Biochemist: The target is a DUF6699 domain-containing protein from Pholiota conissans. What is its site like?

Structural biologist: It combines helices, strands and loops, with hydrophobic side chains alongside polar and charged ones. All structures and binding outcomes here are computed predictions, not measurements.

Biochemist: The target sequence is: MDPPSAISRHHQSISSRAWKEAATSPPLPRISITIANFPWKFDVYASNGSYVTFEDVINKIYSSLRKNITGEDFATVSSSDQNRATRAYEQRYRRQRSKVAYDDEKRKGMKRVDFLMGYTRFGGLYNNSRSSDQWQLSIT

The starting minibinder, 92 residues long, is: MSLKEFLKRADGSLVMGAVDKKGNLKLIFKDSKGNYYAIFYDKKKKTASFKKFKSKKEAMAFLGLDESTPDNRLAALLQLYQIQEEEEEEEQ

The two are predicted to dock like this:
Amino acid sequence: MDPPSAISRHHQSISSRAWKEAATSPPLPRISITIANFPWKFDVYASNGSYVTFEDVINKIYSSLRKNITGEDFATVSSSDQNRATRAYEQRYRRQRSKVAYDDEKRKGMKRVDFLMGYTRFGGLYNNSRSSDQWQLSIT
Amino acid sequence: MSLKEFLKRADGSLVMGAVDKKGNLKLIFKDSKGNYYAIFYDKKKKTASFKKFKSKKEAMAFLGLDESTPDNRLAALLQLYQIQEEEEEEEQ
Repeated sequence: MDPPSAISRHHQSISSRAWKEAATSPPLPRISITIANFPWKFDVYASNGSYVTFEDVINKIYSSLRKNITGEDFATVSSSDQNRATRAYEQRYRRQRSKVAYDDEKRKGMKRVDFLMGYTRFGGLYNNSRSSDQWQLSIT
Repeated sequence: MSLKEFLKRADGSLVMGAVDKKGNLKLIFKDSKGNYYAIFYDKKKKTASFKKFKSKKEAMAFLGLDESTPDNRLAALLQLYQIQEEEEEEEQ
């Protein structure tokens, strides 16, 4: 797995310094990120051994969202949420622009990102708790 | 100049970031000479606006931000990553 190089390739237009800067103030060795009504947390650890960077967060979020779900994951949520996640999955593979991409994406099955119910645009990251390491990500 | 082209040539640090309720991206970039670039990316129009200032406070004011606005560089970089992926898909 090579997430940092994939991120670097997509973001070569941004200074590597910006991606290596601390994601929080003060810098922290670990943060936890949650999304409202989303079953999985993102536990982000410092790859530099000292503090969590923006690159660490981005890598963790995207690698986590691409994971397939289990039958238990699916069964744990309400039937309404099951239907909404299934629609998100269907829309995701139906948006592919080639038959190869369509078939490939459909064959992979449901991923955690489908449990965002089709909301995949990041809105903001907020700390509304007393704990400095607990963050909530807004999705729209 | 596109946001992609600006970021490709930039030398410096991202010192402020925010994403508004409509998904628009607000960035302040400090170059090596101490200038502050206020950057507004309109999500709907897919266009970026740039303006140079001598202080961070002026750049923030231009973007409608103030000292009470939380620094949300993380959200801004996440949104920027998504914008760049969408542009790459359109370019094939």

What does the first trial, E85I, do?

Structural biologist: Glu85, in the binder's third helix, forms a salt bridge with target Arg66. With isoleucine, predicted affinity is about the same. The new side chain finds no steady partner, so the bridge seems dispensable. The starting design remains our baseline, the best so far.

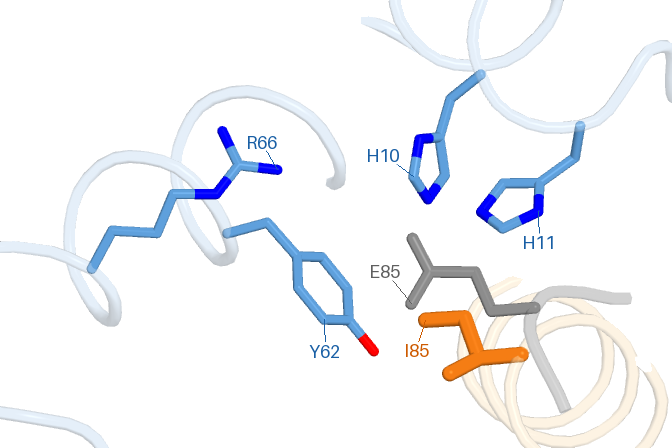
E85I near target His10, Tyr62 and Arg66, with the old side chain gray, the new one orange and target residues blue. The close-ups each come from a single predicted structure, whose polar contacts are dashed; the text counts only contacts that most of the models share.

Biochemist: And E88K/E90Y, farther along that helix?

Structural biologist: Binder Glu88 grazes target His10, and Glu90 grazes target Arg97. The modelled interaction hardly changes, so the baseline stays. The pose shifts, with Lys88 just reaching target Ile7 and Tyr90 making no lasting contact.

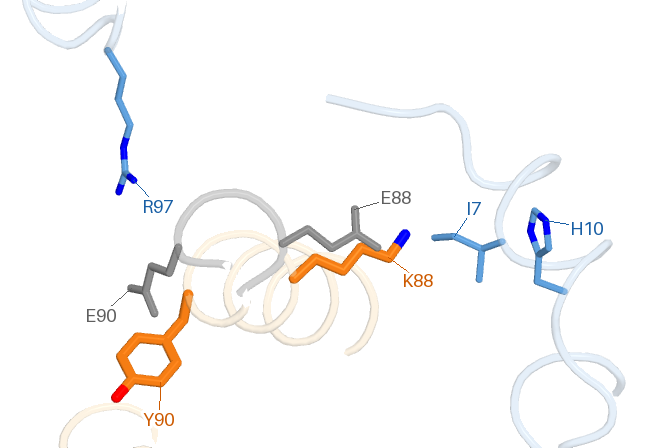
E88K/E90Y with target Ile7, His10 and Arg97.

Biochemist: What about L80F?

Structural biologist: Leu80, also in helix 3, rests against target Ile14. Predicted affinity holds level, and leucine stays. Phenylalanine meets the same residue, so its extra bulk apparently adds little.

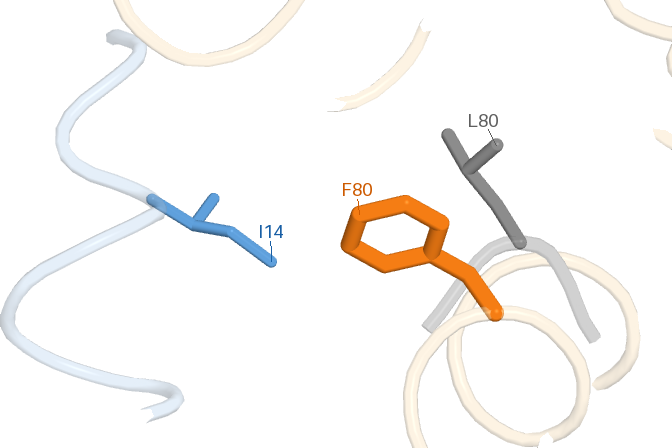
L80F beside target Ile14.

Biochemist: How does G12A/L77F fare?

Structural biologist: Gly12, in a binder loop, brushes target Ser15, while Leu77 in helix 3 packs against target Trp19 and Phe54. The modelled interaction gets much stronger, making this the baseline. In a shifted pose, Phe77 keeps both aromatic partners and adds target Ile14, while Ala12 only skims target Arg17. The ring may fill this hydrophobic patch better, though neither substitution is tested alone.

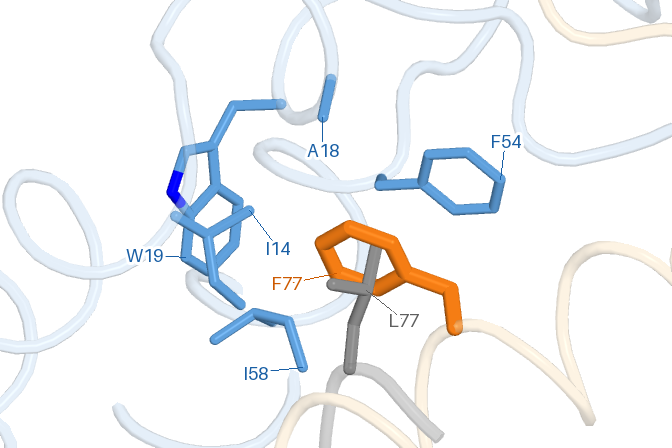
L77F among target Ile14, Trp19 and Phe54.

Biochemist: What happens with L78E/E86D?

Structural biologist: On helix 3, Leu78 lies against target Ile58 and Phe122, and Glu86 pairs with target Arg121. Predicted affinity decreases sharply, and the pair is dropped. No reliable pose emerges, so the new contacts are unknown. Burying a charge among hydrophobic residues is a plausible cause.

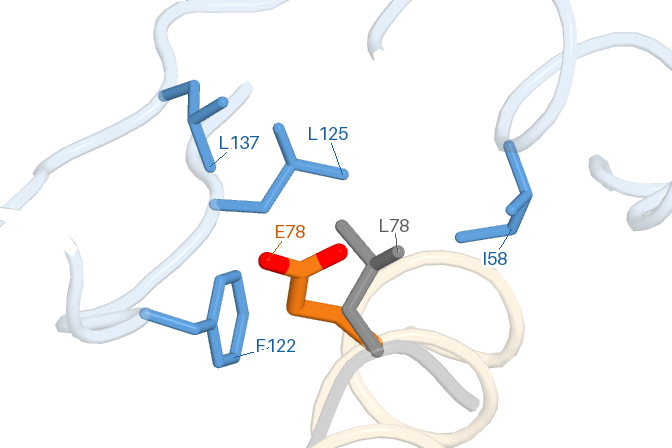
L78E laid onto the earlier pose, with target Ile58, Phe122, Leu125 and Leu137.

Biochemist: And L74F/E85L, on the same helix?

Structural biologist: Binder Leu74 sits among target Ala23, Phe54, Val57 and Leu125, while Glu85 now just reaches target Tyr62. The modelled interaction gets much weaker, so neither is kept. Phe74 retains those four neighbours and Leu85 meets target His10, but binder Arg73 loses target Ala23. The ring may crowd its pocket, although the contacts hardly explain so large an effect.

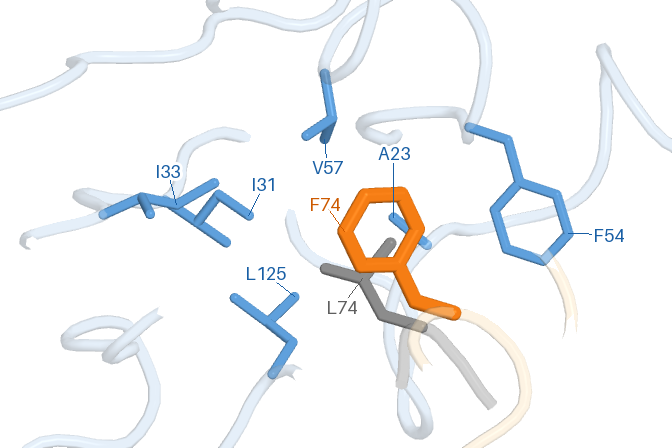
L74F among target Ala23, Phe54, Val57 and Leu125.

Biochemist: What does L27A do?

Structural biologist: Leu27, in the binder's second strand, has no stable contact with the target. Predicted affinity increases, and Ala27 joins the baseline. It makes no steady contact either, though binder Gln84 gains a hydrogen bond to the backbone of target Ser13. The effect is presumably indirect.

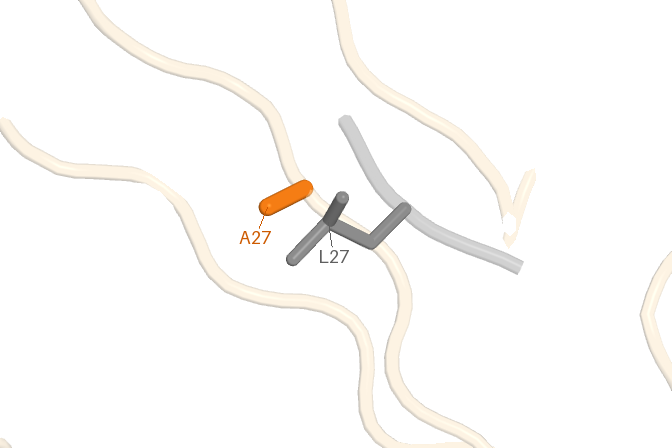
L27A, with no target residue close enough to draw.

Biochemist: What about E86D alone?

Structural biologist: Binder Glu86 forms a salt bridge with target Arg121. Shortening it leaves predicted affinity essentially unchanged, and the baseline stands. Aspartate keeps the bridge, which points to L78E as the likely problem in the earlier pair.

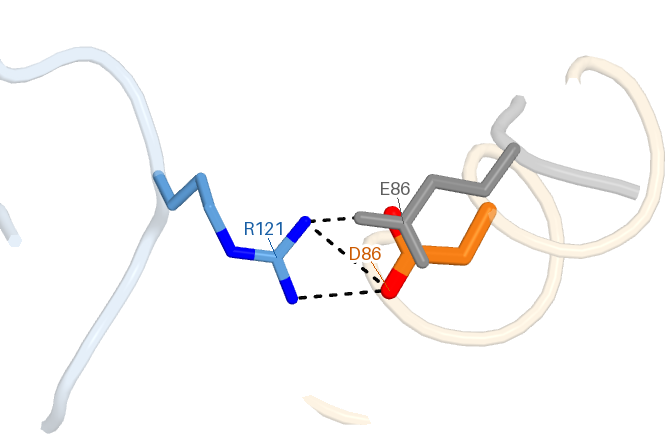
E86D beside target Arg121.

Biochemist: And F77Y?

Structural biologist: Binder Phe77 contacts target Ile14, Ala18, Trp19, Phe54 and Ile58. The modelled interaction becomes far weaker, so phenylalanine stays. Tyrosine loses both isoleucine contacts, perhaps because its hydroxyl is hard to bury in such nonpolar surroundings.

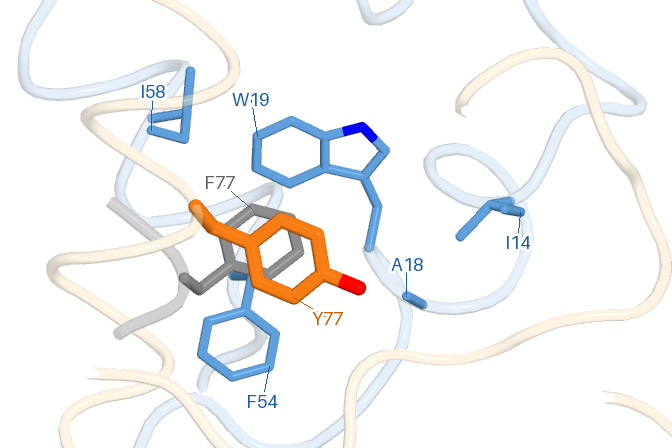
F77Y among target Ile14, Ala18, Trp19, Phe54 and Ile58.

Biochemist: What comes of combining E85I/E86D?

Structural biologist: Here binder Glu85 leans on target His10, and Glu86 pairs with target Arg121. Predicted affinity increases, and both substitutions carry forward. Those contacts persist, while binder Arg9 and Leu14 gain backbone hydrogen bonds to target Ser15 and Glu21, respectively. Isoleucine may suit the histidine ring, but each substitution was neutral alone, E85I on an older baseline, so the benefit seems to depend on context.

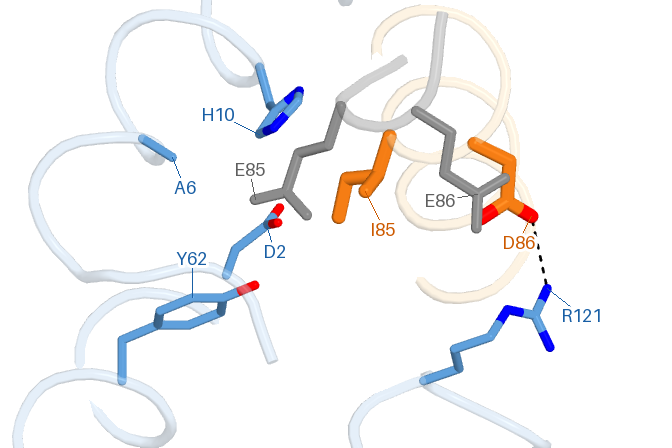
E85I/E86D with target His10, Tyr62 and Arg121.

Biochemist: How about Y81L?

Structural biologist: Tyr81, in helix 3, touches target His10, Ile14, Trp19, Ile58, Tyr62 and Phe122. The modelled interaction is about as strong with leucine, and the baseline holds. Leu81 packs against target Ile7, Ile14, Trp19 and Ile58, suggesting that a smaller hydrophobic side chain suffices.

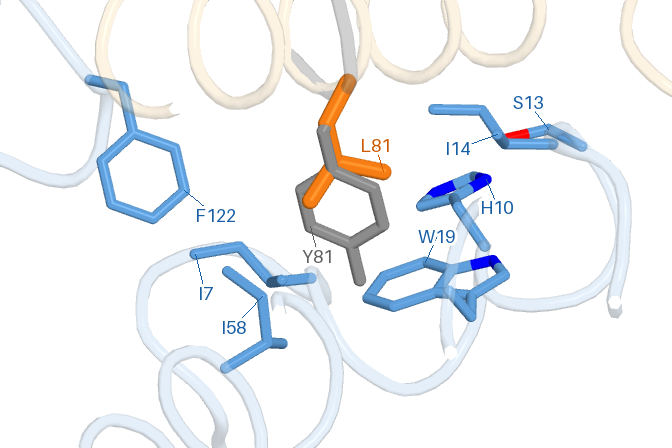
Y81L among target Ile7, Ile14, Trp19 and Ile58.

Biochemist: What follows from R9L/L74N?

Structural biologist: Binder loop residue Arg9 makes that backbone bond to target Ser15. Leu74 occupies its hydrophobic pocket and bonds backbone to backbone with target Ala23. Predicted affinity decreases greatly, and both are discarded. Leu9 has no steady partner. Asn74 loses target Ala23 and Val57, though it reaches target Trp135 and hydrogen-bonds to the backbone of target Leu125. That bond may not repay the lost packing, but either substitution could be responsible.

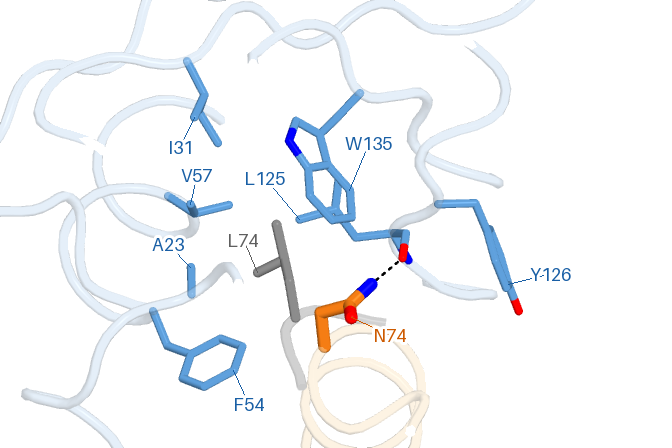
L74N with target Ala23, Val57, Leu125 and Trp135.

Biochemist: And K8R/L78N?

Structural biologist: Lys8, in the binder's first helix, touches target Ser13, while Leu78 nestles against target Ile58, Phe122 and Leu125. The result is a much weaker modelled interaction, leaving the baseline in place. Both new residues merely graze the target, and backbone hydrogen bonds to target Ser15 disappear. Polarity at binder position 78 again looks costly, though it isn't isolated here.

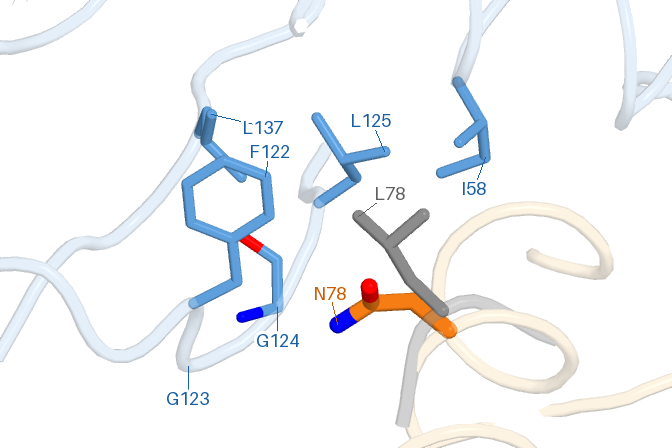
L78N near target Ile58, Phe122 and Leu125.

Biochemist: What does Q84L change?

Structural biologist: Gln84, in helix 3, lies against target Ser13 and Ile14. Predicted affinity barely moves, so glutamine remains. Leucine keeps both partners, suggesting that the amide isn't essential.

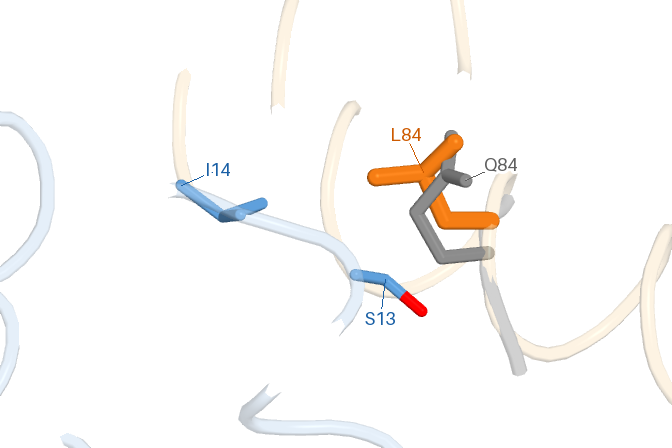
Q84L beside target Ser13 and Ile14.

Biochemist: How does Y81W/Q82M do?

Structural biologist: Binder Tyr81 covers its broad, mostly hydrophobic patch. Neighbouring Gln82 touches target Arg121 and Phe122, hydrogen-bonding to the latter's backbone. The modelled interaction gets weaker, and the pair is set aside. Trp81 bonds to the backbone of target His10 but loses target Tyr62 and Phe122. Met82 keeps target Phe122 without the hydrogen bond. Either the added bulk or the missing bond could matter.

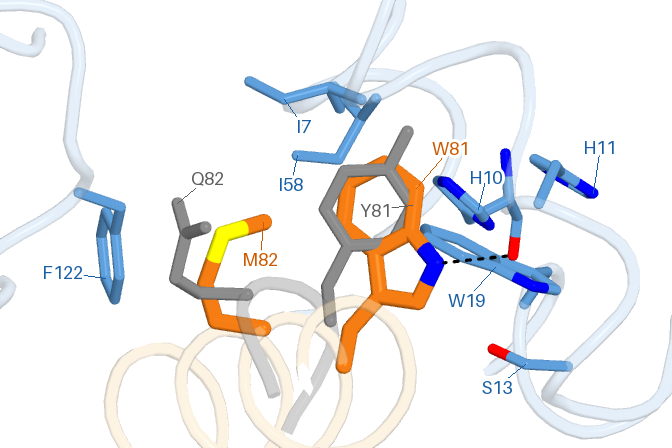
Y81W/Q82M with target His10, Trp19, Ile58 and Phe122.

Biochemist: What about D86T/E88D?

Structural biologist: Binder Asp86 pairs with target Arg121, and Glu88 hydrogen-bonds to target His10. Predicted affinity decreases steeply, so neither is adopted. The pose shifts and both links vanish, with Thr86 against target Thr120 and Asp88 brushing target Arg95. Those polar links may help position the helix.

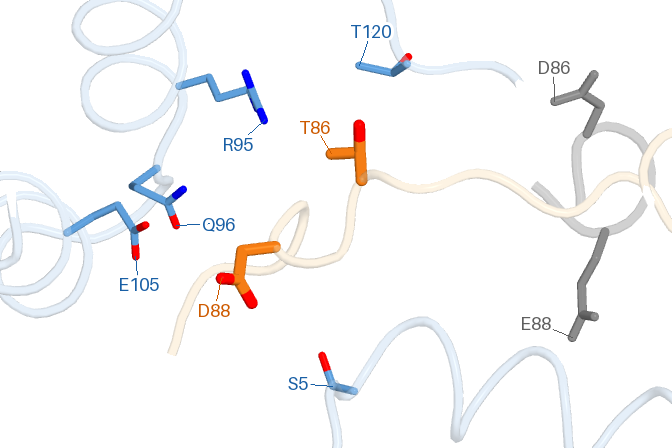
D86T/E88D near target Arg95 and Thr120, with the old binder laid onto the new pose.

Biochemist: And K26Y?

Structural biologist: Lys26, in the binder's second strand, has no persistent target contact. The modelled interaction is much the same, and lysine stays. Tyrosine finds no partner either, probably because it lies away from the interface.

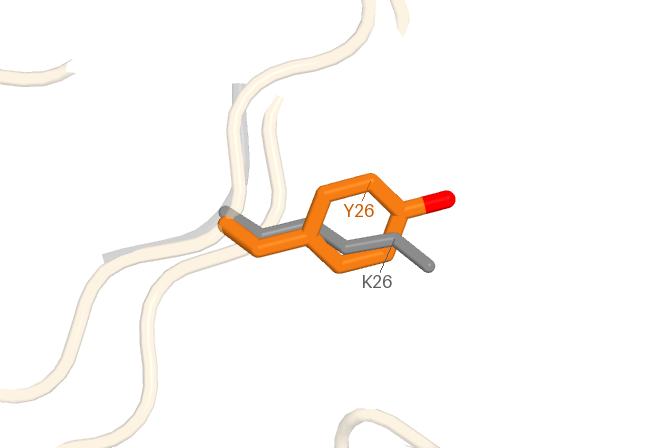
K26Y, with no target residue near enough to show.

Biochemist: Which design is best overall?

Structural biologist: The one carrying G12A/L27A/L77F/E85I/E86D. Its predicted affinity is far above that of the start, and its interface is modelled with confidence.

Its sequence is: MSLKEFLKRADASLVMGAVDKKGNLKAIFKDSKGNYYAIFYDKKKKTASFKKFKSKKEAMAFLGLDESTPDNRLAAFLQLYQIQIDEEEEEQ

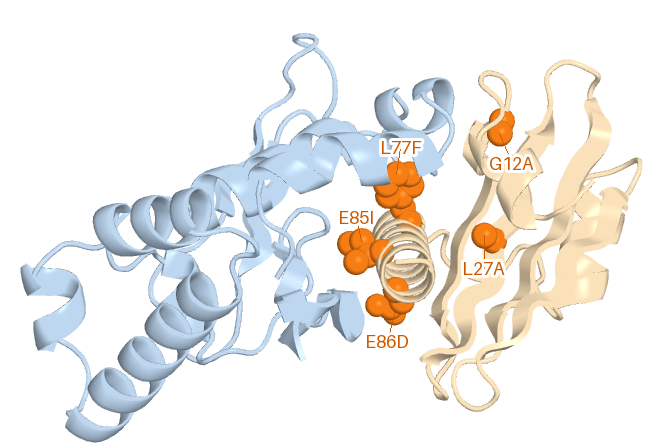
The final complex, with the target pale blue, the binder pale orange and side chains that differ from the start as orange spheres.

Biochemist: So what does this target want from a binder?

Structural biologist: The predictions favor a hydrophobic face on helix 3: Leu74 against target Phe54, Val57 and Leu125, Phe77 against target Ile14, Trp19 and Phe54, and Leu78 against target Ile58 and Phe122. Binder positions 80 and 81 accept leucine or a ring, phenylalanine and tyrosine respectively, and 84 takes glutamine or leucine.

Around that face, the favored design has Gln82 bonded to the backbone of target Phe122, an acid at 86 for target Arg121, and Ile85 and Glu88 against target His10. The binder's backbone around position 9 holds target Ser15, and alanine at binder position 27 seems to help indirectly.

The predictions argue against tyrosine at binder position 77. Less certainly, since these substitutions come in pairs, they also disfavor polar or charged residues at 78, phenylalanine or asparagine at 74, tryptophan at 81 with methionine at 82, and giving up the polar links at 86 and 88 together.